# Substitutions in an antibody Fv directed at PqqD

The target was pyrroloquinoline quinone biosynthesis protein PqqD from unclassified Chloroflexota.

Target sequence (residues cited without a prefix): MADNGTMKVRHCEGAVWRLIDGEVVVLSPVDISIHALTGCGGRVWELIMEEATVSEIIDAICDEYDVEPQRAQREITEFVNKLAAMKLVEMVPLVSGEVGR

Starting Fv (heavy chain H: and light chain L:, each numbered sequentially): VH: QVHLQQSGAELMKPGASVKISCKATGYNSKNVIFEWVKQRPGHGLEWLGEIDPEDGTTHYNEKFKGKATFTTDTSSNTAYMQLSSLTSEDSAVYYCSRYNKIGLYYYWGQGTSVTVSS VL: DIVMTQATPSIPVTPGESVSISCRSNKSLLYKKDLYDLYWFLQRPGQSPRLLIFRAAFRASGVPDRFSGSGSGTAFTLRISRVEAADVGIYFCLQTFEYPLTFGAGTKLELK

Computed backbone of the complex, before any changes:
């Protein structure tokens, strides 16, 4: 994978998800399985709607939660890569001059 | 997580100026916005405006443009608000607030009481 | 400017009750998809505001699950199940959809 500082994350068009009782639940189109996103995973899923880079998502999570930043970086990166392998999210190159709004 | 510490209470004379500080400690994100809010009894919460410490970009509530001036010191993670030409209408508690640009309002300072006496 | 209306200025409660607090805007707060630029804060007596709910429906870190937010468009509700004494204070909604940011006038939750 390219460095998360140069790639945005966005939900795949076919991803199905709902907010159930404060938790994000997703359906993987690859293996037709249901996944509840626990801990800060639901918040990461929501932040992906901002089409932010993985680096920006990690920064926001460290801002919002009491977590050790190096652990958060590792675990969030692994989580996003897992979601990508499940075809729930995709990595998209930044357009030249593009900055978060 | 982040904590915002504001400077202490100020007793001021009419016509003077006062500068209030808001220091962020804890997780040191650069992707943030500082905001200022005024609270008087009977007037609720009034948004004064905001500043992006990355480039100094400001947005002021038109009601307070010319009254309040925002600055930051990035090296100390501190935001400042100066109130000029103080009158009794400026007597209030002033809060700073700070949030991540991608996310949400998350943290408030403890408030700074400004009292303008005759 | 977007006007935020909290029609009920005060709600007396007994601990253990469930309550709802309403907030209405005069303009849709839809940011994108199902996200709304509407936030809920609690200011307990003598304290600064504390974020409870962001984007209309999501609990902030550390907020008990008896707090929930709902609503869409221009009408939003904060629900508090099994109110505790520590829940007394003033509840504000805030819109961040457009400048200037504006708060509702607040709804005070107080013990009977």
């Amino acid at each position: 994978m390219a460095d998360n500082g140069t790639m945005k994350v966005r939900h795949c068009e076919g991803a199905v998800w709902r907010l159930i009782d404060g938790e994000v639940v997703v359906l993987s189109p690859v293996d037709i399985s249901i996944h509840a996103l626990t801990g800060c995973g639901g918040r990461v899923w929501e932040l992906i709607m901002e089409e932010a880079t993985v680096s920006e998502i990690i920064d926001a999570i460290c801002d919002e939660y009491d977590v050790e930043p190096q652990r958060a970086q590792r675990e969030i990166t692994e989580f996003v890569n897992k979601l990508a392998a499940m075809k729930l999210v995709e990595m998209v190159p930044l357009v030249s001059g593009e900055v978060g709004r | 997580q982040v904590h915002l510490q504001q400077s202490g209470a100020e007793l001021m004379k009419p016509g003077a100026s006062v500068k209030i500080s808001c220091k962020a400690t804890g997780y040191n994100s650069k992707n943030v916005i500082f905001e200022w809010v005024k609270q008087r009894p009977g007037h609720g919460l009034e948004w004064l405006g905001e500043i992006d410490p990355e480039d100094g970009t400001t947005h002021y509530n038109e009601k307070f443009k010319g009254k309040a001036t925002f600055t930051t010191d990035t090296s100390s993670n501190t935001a400042y608000m100066q109130l000029s030409s103080l009158t009794s209408e400026d007597s209030a508690v002033y809060y700073c607030s700070r949030y991540n640009k991608i996310g949400l309002y998350y943290y408030w300072g403890q408030g700074t009481s400004v009292t303008v006496s005759s | 400017d977007i006007v935020m209306t909290q029609a009920t200025p005060s709600i007396p409660v007994t601990p253990g009750e469930s309550v709802s607090i309403s907030c209405r805007s005069n303009k849709s707060l839809l940011y994108k998809k199902d996200l709304y630029d509407l936030y809920w804060f609690l200011q307990r007596p003598g304290q600064s505001p504390r974020l409870l709910i962001f984007r209309a429906a999501f609990r902030a870190s550390g907020v008990p699950d008896r707090f929930s937010g709902s609503g869409s468009g221009t009408a939003f509700t904060l629900r508090i199940s099994r109110v505790e004494a520590a829940d007394v204070g003033i509840y504000f909604c805030l819109q961040t959809f457009e400048y200037p940011l504006t708060f509702g006038a607040g709804t005070k939750l107080e013990l009977k």

All structures and binding effects described here were computed, and none was measured.

## Trial 1

H:Y106V, H:Y107L and L:R55M were applied to the starting design, the initial reference. H:Tyr106 had no steady contact, H:Tyr107 hydrogen-bonded to the Asp63 backbone, and L:Arg55 formed a salt bridge with Glu50.

Put simply, the substitutions were predicted to make the binder stick far less tightly, and they were dropped. The variant could not be placed reliably. Removing polar partners of two acidic residues was a plausible cause.

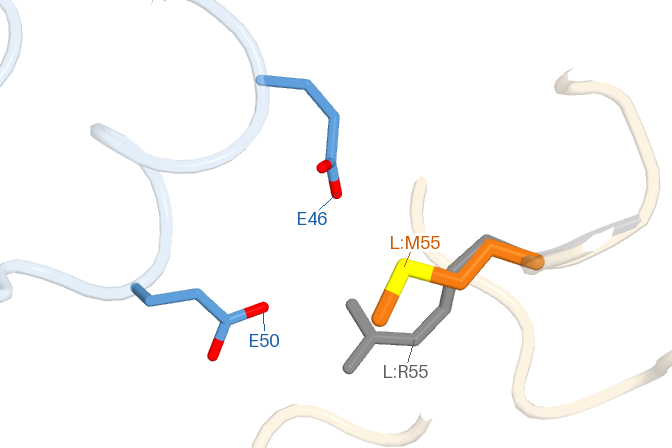
L:R55M overlaid on the reference pose near Glu46 and Glu50, with the old side chain gray, the new one orange and target residues blue. Here and below, any dashes link polar atoms that lie close in one sampled model; the text goes by what most predictions agree on, which may be fewer bonds.

## Trial 2

This trial combined L:L35V, L:F54L and L:R59I. L:Leu35 rested against Met49 and L:Phe54 against Arg43, while L:Arg59 grazed Asp21 and Gly22.

The variant's computed binding was weaker than that of the reference, which stayed. L:Val35 still met Met49, but L:Leu54 only brushed Arg43 and Glu46, and L:Ile59 only Gly22. Looser packing around Arg43 may have contributed.

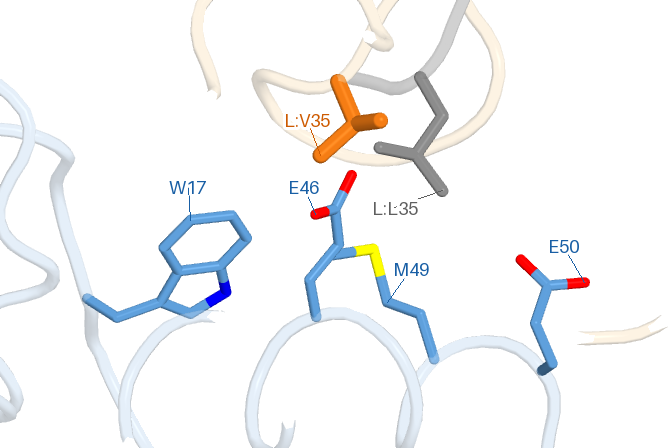
L:L35V with target Trp17, Glu46, Met49 and Glu50.

## Trial 3

L:F54H replaced the framework phenylalanine that lay against Arg43.

With this substitution, recognition of the target was expected to improve, and the variant became the reference. L:His54 hydrogen-bonded to Arg43. Elsewhere, L:Ser61 gained hydrogen bonds to Glu64 and Tyr65, and H:Asn100 switched its bond from Asp59 to Asp63. Histidine probably suited this charged patch by keeping a flat ring while adding polar atoms.

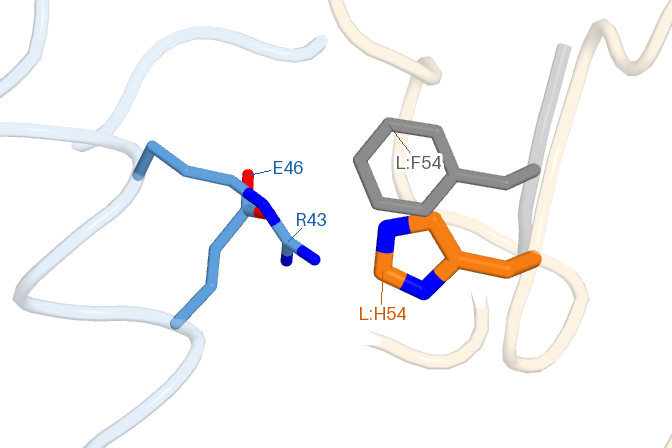
L:F54H with target Arg43 and Glu46.

## Trial 4

H:S29D, H:N31D and H:Y99V were made together. In CDR-H1, H:Ser29 and H:Asn31 both hydrogen-bonded to Asp59; in CDR-H3, H:Tyr99 leaned on Arg101.

Against the target, the variant was predicted to perform far worse than the reference and was discarded. No dependable bound structure emerged. The new carboxylates would have stood near Asp59, so repulsion may have replaced hydrogen bonding.

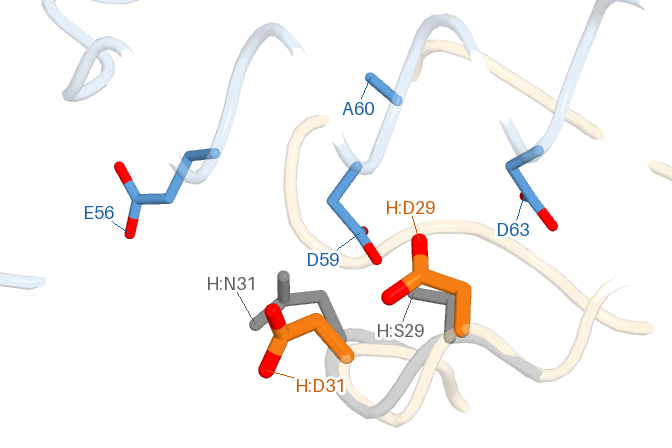
H:N31D and H:S29D overlaid on the reference pose, with target Glu56, Asp59, Ala60 and Asp63.

## Trial 5

The substitutions were H:S29G, H:I102D and H:Y105I. H:Ser29 bonded to Asp59, while in CDR-H3 H:Ile102 contacted Glu56 and Ala60, and H:Tyr105 contacted Glu64.

Relative to the reference, the set was modelled as highly detrimental to binding and was not kept. Its binding geometry was uncertain. Glycine lacked the serine hydroxyl, and an aspartate near Glu56 was probably repelled, but the effects could not be separated.

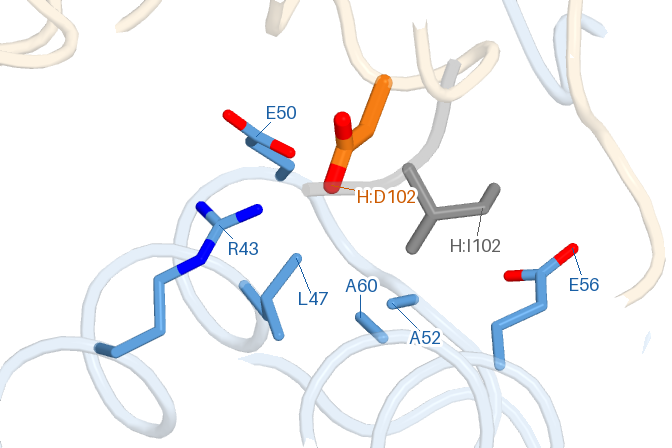
H:I102D with target Arg43, Leu47, Glu50, Ala52, Glu56 and Ala60.

## Trial 6

H:S29K alone replaced the serine that hydrogen-bonded to Asp59.

In short, the lysine made the binder hold much less tightly in the prediction, and the reference stood. H:Lys29 lay against Asp59 without forming a salt bridge, and H:Asn31 also lost its bond to Asp59. A small, well-placed hydroxyl seemed to matter more here than complementary charge.

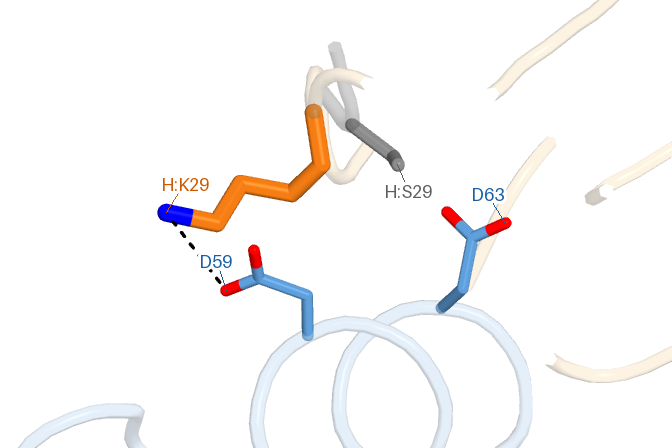
H:S29K with target Asp59 and Asp63.

## Trial 7

H:N100D and H:Y105V were joined by L:A57R. H:Asn100 hydrogen-bonded to Asp63, H:Tyr105 lay against Glu64, and L:Ala57 in CDR-L2 had no lasting contact.

When this variant was assessed, its computed binding was far weaker than that of the reference, and it was set aside. The model gave no trustworthy placement. Turning an amide partner of Asp63 into a like-charged carboxylate was one likely liability.

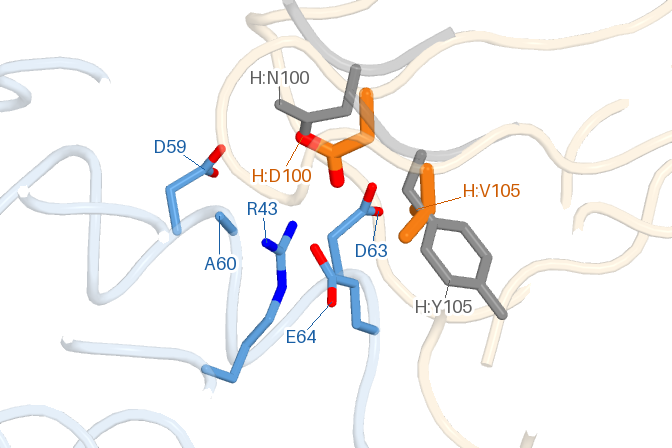
H:N100D and H:Y105V overlaid on the reference pose, with target Arg43, Asp59, Ala60, Asp63 and Glu64.

## Trial 8

This trial introduced H:S29L, H:R98L and L:R55W. H:Ser29 bonded to Asp59, and salt bridges linked H:Arg98 to Asp63 and L:Arg55 to Glu50.

With these substitutions, recognition was expected to deteriorate sharply, so the reference was retained. New contacts could not be assigned with confidence. The hydrophobic replacements presumably deprived the target's carboxylates of their polar partners.

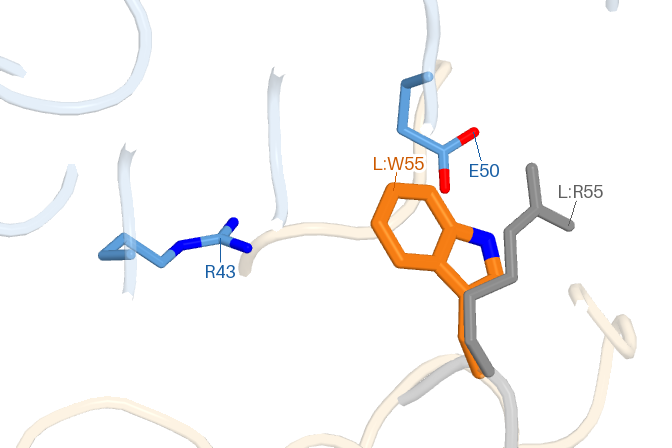
L:R55W overlaid on the reference pose, with target Arg43 and Glu50.

## Trial 9

H:E54D, H:N100R and H:L104K were tested together. H:Glu54 in CDR-H2 had no steady contact, H:Asn100 bonded to Asp63, and H:Leu104 rested on Glu50.

Against the target, the variant was predicted to outperform the reference, and all three substitutions were carried forward. H:Arg100 formed salt bridges with Asp63 and Glu64 and lay over Ala60, although it approached the like-charged Arg43. H:Lys104 only grazed Arg43, and H:Asp54 remained unengaged. The H:Gly103 backbone gained a bond to Glu50, while the H:Asn31–Asp59 and L:Ser61–Glu64 bonds disappeared. The salt bridges offered the likeliest explanation, but H:N100R was not tested alone.

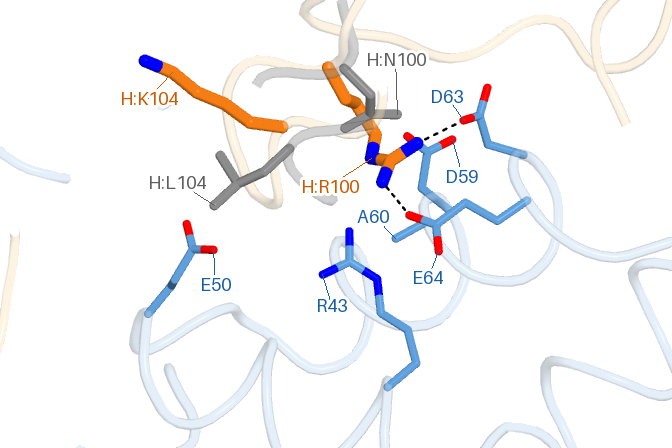
H:N100R and H:L104K with target Arg43, Glu50, Asp59, Ala60, Asp63 and Glu64.

## Trial 10

The variant carried H:Y27R, L:L35R and L:R59K. H:Tyr27 in CDR-H1 hydrogen-bonded to Asp59 and covered Asp59, Cys62 and Asp63. L:Leu35 contacted Met49 and Glu50. L:Arg59 now bonded to the Asp21 backbone, touched Gly22 and formed a salt bridge with Glu23.

The combination was computed to be strongly detrimental to binding relative to the reference, and was dropped. H:Arg27 paired with Asp59 and touched Cys62, L:Arg35 kept only Met49, and L:Lys59 lost steady contact. H:Arg100 also lost its Glu64 bridge. These losses apparently outweighed the new ion pairs, which included H:Glu50 with target Arg101.

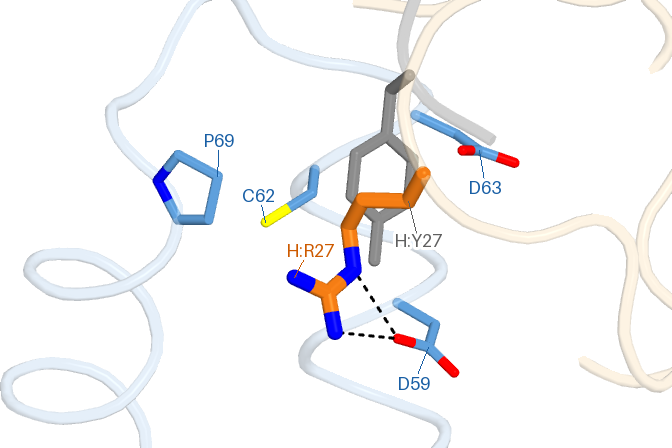
H:Y27R with target Asp59, Cys62, Asp63 and Pro69.

## Trial 11

H:Y27I, H:S29E and H:I102H were combined. H:Tyr27 engaged Asp59, Cys62 and Asp63, H:Ser29 now lay against Asp63, and H:Ile102 skimmed Leu47, Glu50, Ala52 and Glu56.

Put simply, the modelled binder stuck far less tightly, and the reference stayed. H:His102 hydrogen-bonded to Glu50, Glu56 and, through its backbone, Arg43. However, H:Ile27 had no steady contact, H:Glu29 sat near the like-charged Asp59, and H:Gln1 lost contacts with Cys62, Tyr65 and Asp66. Disruption around CDR-H1 probably overwhelmed any benefit from the histidine.

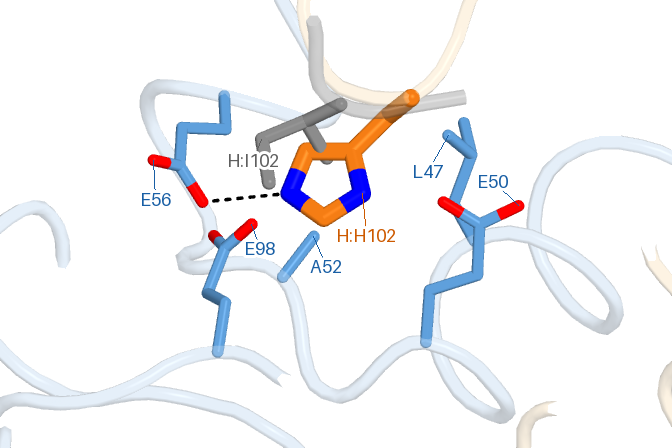
H:I102H with target Leu47, Glu50, Ala52, Glu56 and Glu98.

## Trial 12

H:Y27R was made alone, replacing the tyrosine that bonded to Asp59 and lay across Cys62 and Asp63.

This variant's predicted binding was weaker than that of the reference, so tyrosine was kept. H:Arg27 formed a salt bridge with Asp59 and touched Cys62 but not Asp63, and H:Arg100 again lost its Glu64 bridge. The aromatic ring seemed to fit this helix better than an added charge did. The steeper decline in trial 10 suggested that the light-chain substitutions there carried a further cost.

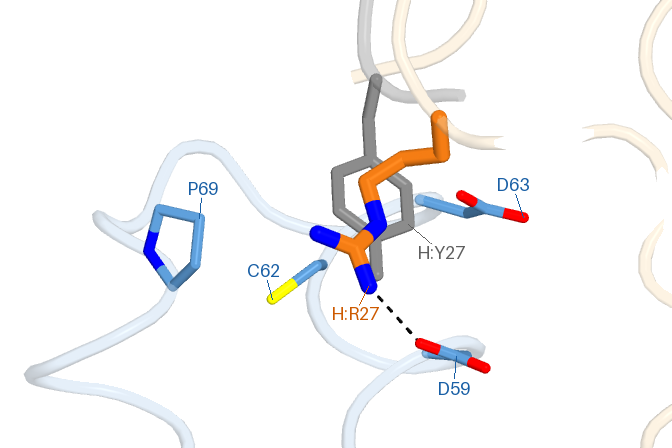
H:Y27R beside target Asp59, Cys62, Asp63 and Pro69.

## Trial 13

The substitutions were H:R100I, H:Y105S and L:F58M. H:Arg100 bridged to Asp63 and Glu64, H:Tyr105 touched Glu64, and L:Phe58 in CDR-L2 rested on Leu19 and Glu46.

With this set, recognition was expected to deteriorate, and it was not adopted. H:Ile100 lay against Asp59, Ala60 and Asp63, H:Ser105 still reached Glu64, and L:Met58 contacted Leu19, Val24, Gly42 and Glu46. The broader packing apparently did not compensate for the missing salt bridges.

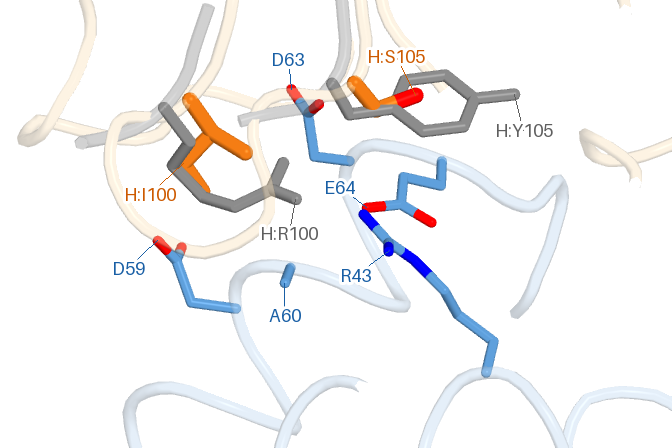
H:R100I and H:Y105S with target Arg43, Asp59, Ala60, Asp63 and Glu64.

## Trial 14

H:N31R and H:Y99S were paired with L:Y36W. H:Asn31 only brushed Arg101, and neither H:Tyr99 nor L:Tyr36 in CDR-L1 had a steady contact in the reference.

Against the target, the variant was computed to perform better than the reference and replaced it. H:Arg31 lay along Arg101 and hydrogen-bonded to its backbone, while H:Ser99 and L:Trp36 made no stable contact. New backbone bonds ran from H:Gln1 to Asp63 and from H:Lys104 to Arg43. Arginine's longer reach may have helped, though indirect effects of the other substitutions remained possible.

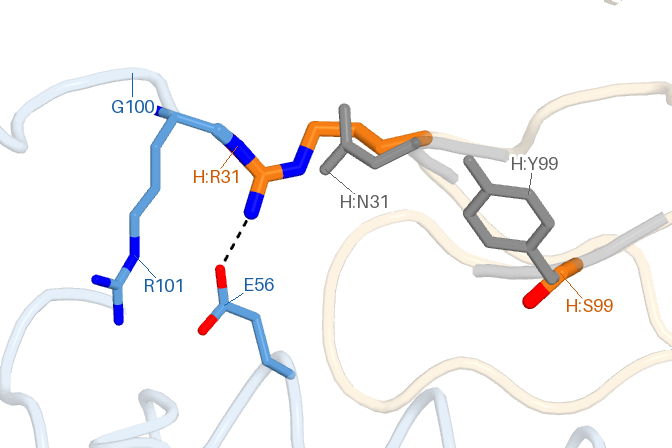
H:N31R and H:Y99S with target Glu56, Gly100 and Arg101.

## Trial 15

H:Y107H changed the CDR-H3 tyrosine that hydrogen-bonded to the Asp63 backbone.

Relative to the reference, it was predicted to be roughly neutral for binding and was not carried forward. H:His107 kept that bond and added packing and another hydrogen bond with Asp63. Backbone bonds shifted around H:Gln1 and H:Val2, and H:Lys104 lost its bond to Arg43. Gains and losses may have cancelled.

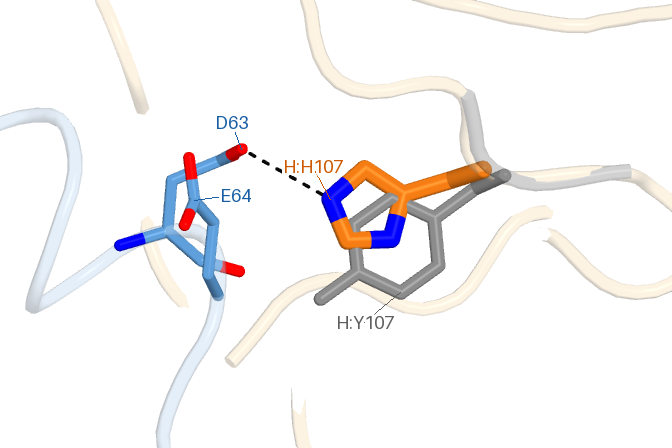
H:Y107H with target Asp63 and Glu64.

## Trial 16

This trial combined H:R31K, H:R100L and L:D34G. H:Arg31 held the Arg101 backbone, H:Arg100 paired with Asp63 and Glu64, and L:Asp34 in CDR-L1 lay against Trp17.

In short, the binder was predicted to stick less tightly, and the reference was retained. H:Lys31 merely grazed Glu56, as L:Gly34 did Met49, while H:Leu100 contacted Asp59, Ala60 and Asp63. As in trial 13, losing the H:Arg100 salt bridges was a plausible contributor, here alongside the lost Arg101 and Trp17 contacts.

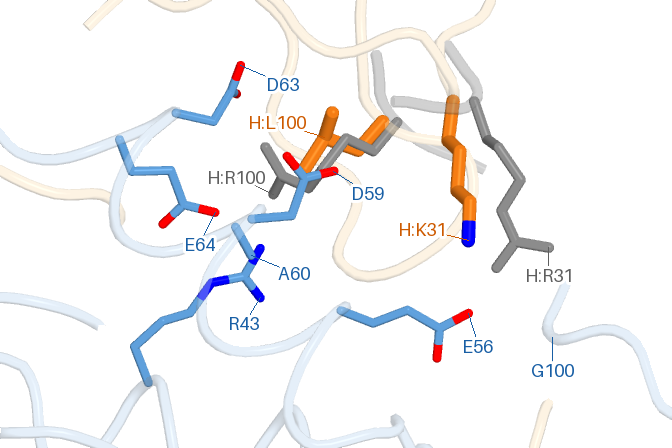
H:R100L and H:R31K with target Arg43, Glu56, Asp59, Ala60, Asp63, Glu64 and Gly100.

## Final design and target preferences

The best design came from trial 14 and carried H:N31R, H:E54D, H:Y99S, H:N100R, H:L104K, L:Y36W and L:F54H. It was predicted to bind far better than the start, with a confidently modelled interface.

Final sequence: VH: QVHLQQSGAELMKPGASVKISCKATGYNSKRVIFEWVKQRPGHGLEWLGEIDPDDGTTHYNEKFKGKATFTTDTSSNTAYMQLSSLTSEDSAVYYCSRSRKIGKYYYWGQGTSVTVSS VL: DIVMTQATPSIPVTPGESVSISCRSNKSLLYKKDLWDLYWFLQRPGQSPRLLIHRAAFRASGVPDRFSGSGSGTAFTLRISRVEAADVGIYFCLQTFEYPLTFGAGTKLELK

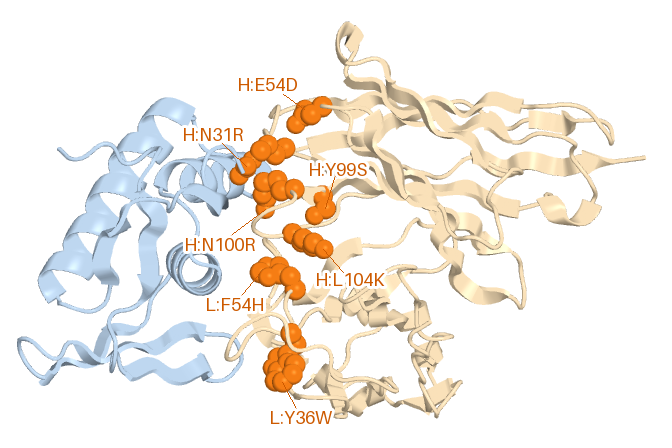
The whole final complex, with the target pale blue, the binder pale orange and side chains that differ from the start as orange spheres.

The predictions favored hydrogen-bond donors and well-placed arginines along the target's acidic helix from Glu56 to Glu64. That meant an aromatic donor at H:Tyr27, a small hydroxyl at H:Ser29, salt bridges from H:Arg98 and H:Arg100, and either tyrosine or histidine at H:107. Nearby, the long H:Arg31 side chain reached the Arg101 backbone.

On the light chain, they favored a polar ring at L:His54 beside Arg43 and Glu46, L:Arg55 and L:Arg59 opposite Glu50 and Glu23, and hydrophobic packing from L:Leu35 and L:Phe58 around Met49 and Leu19. Only H:27, H:29, H:107 and L:54 were tested singly, so the other preferences were less certain.

The predictions disfavored variants with new carboxylates at H:29, H:31, H:100 or H:102, and those with hydrophobic replacements for salt-bridging arginines. Positive charge alone was not enough: H:S29K and H:Y27R each lowered predicted binding despite facing Asp59.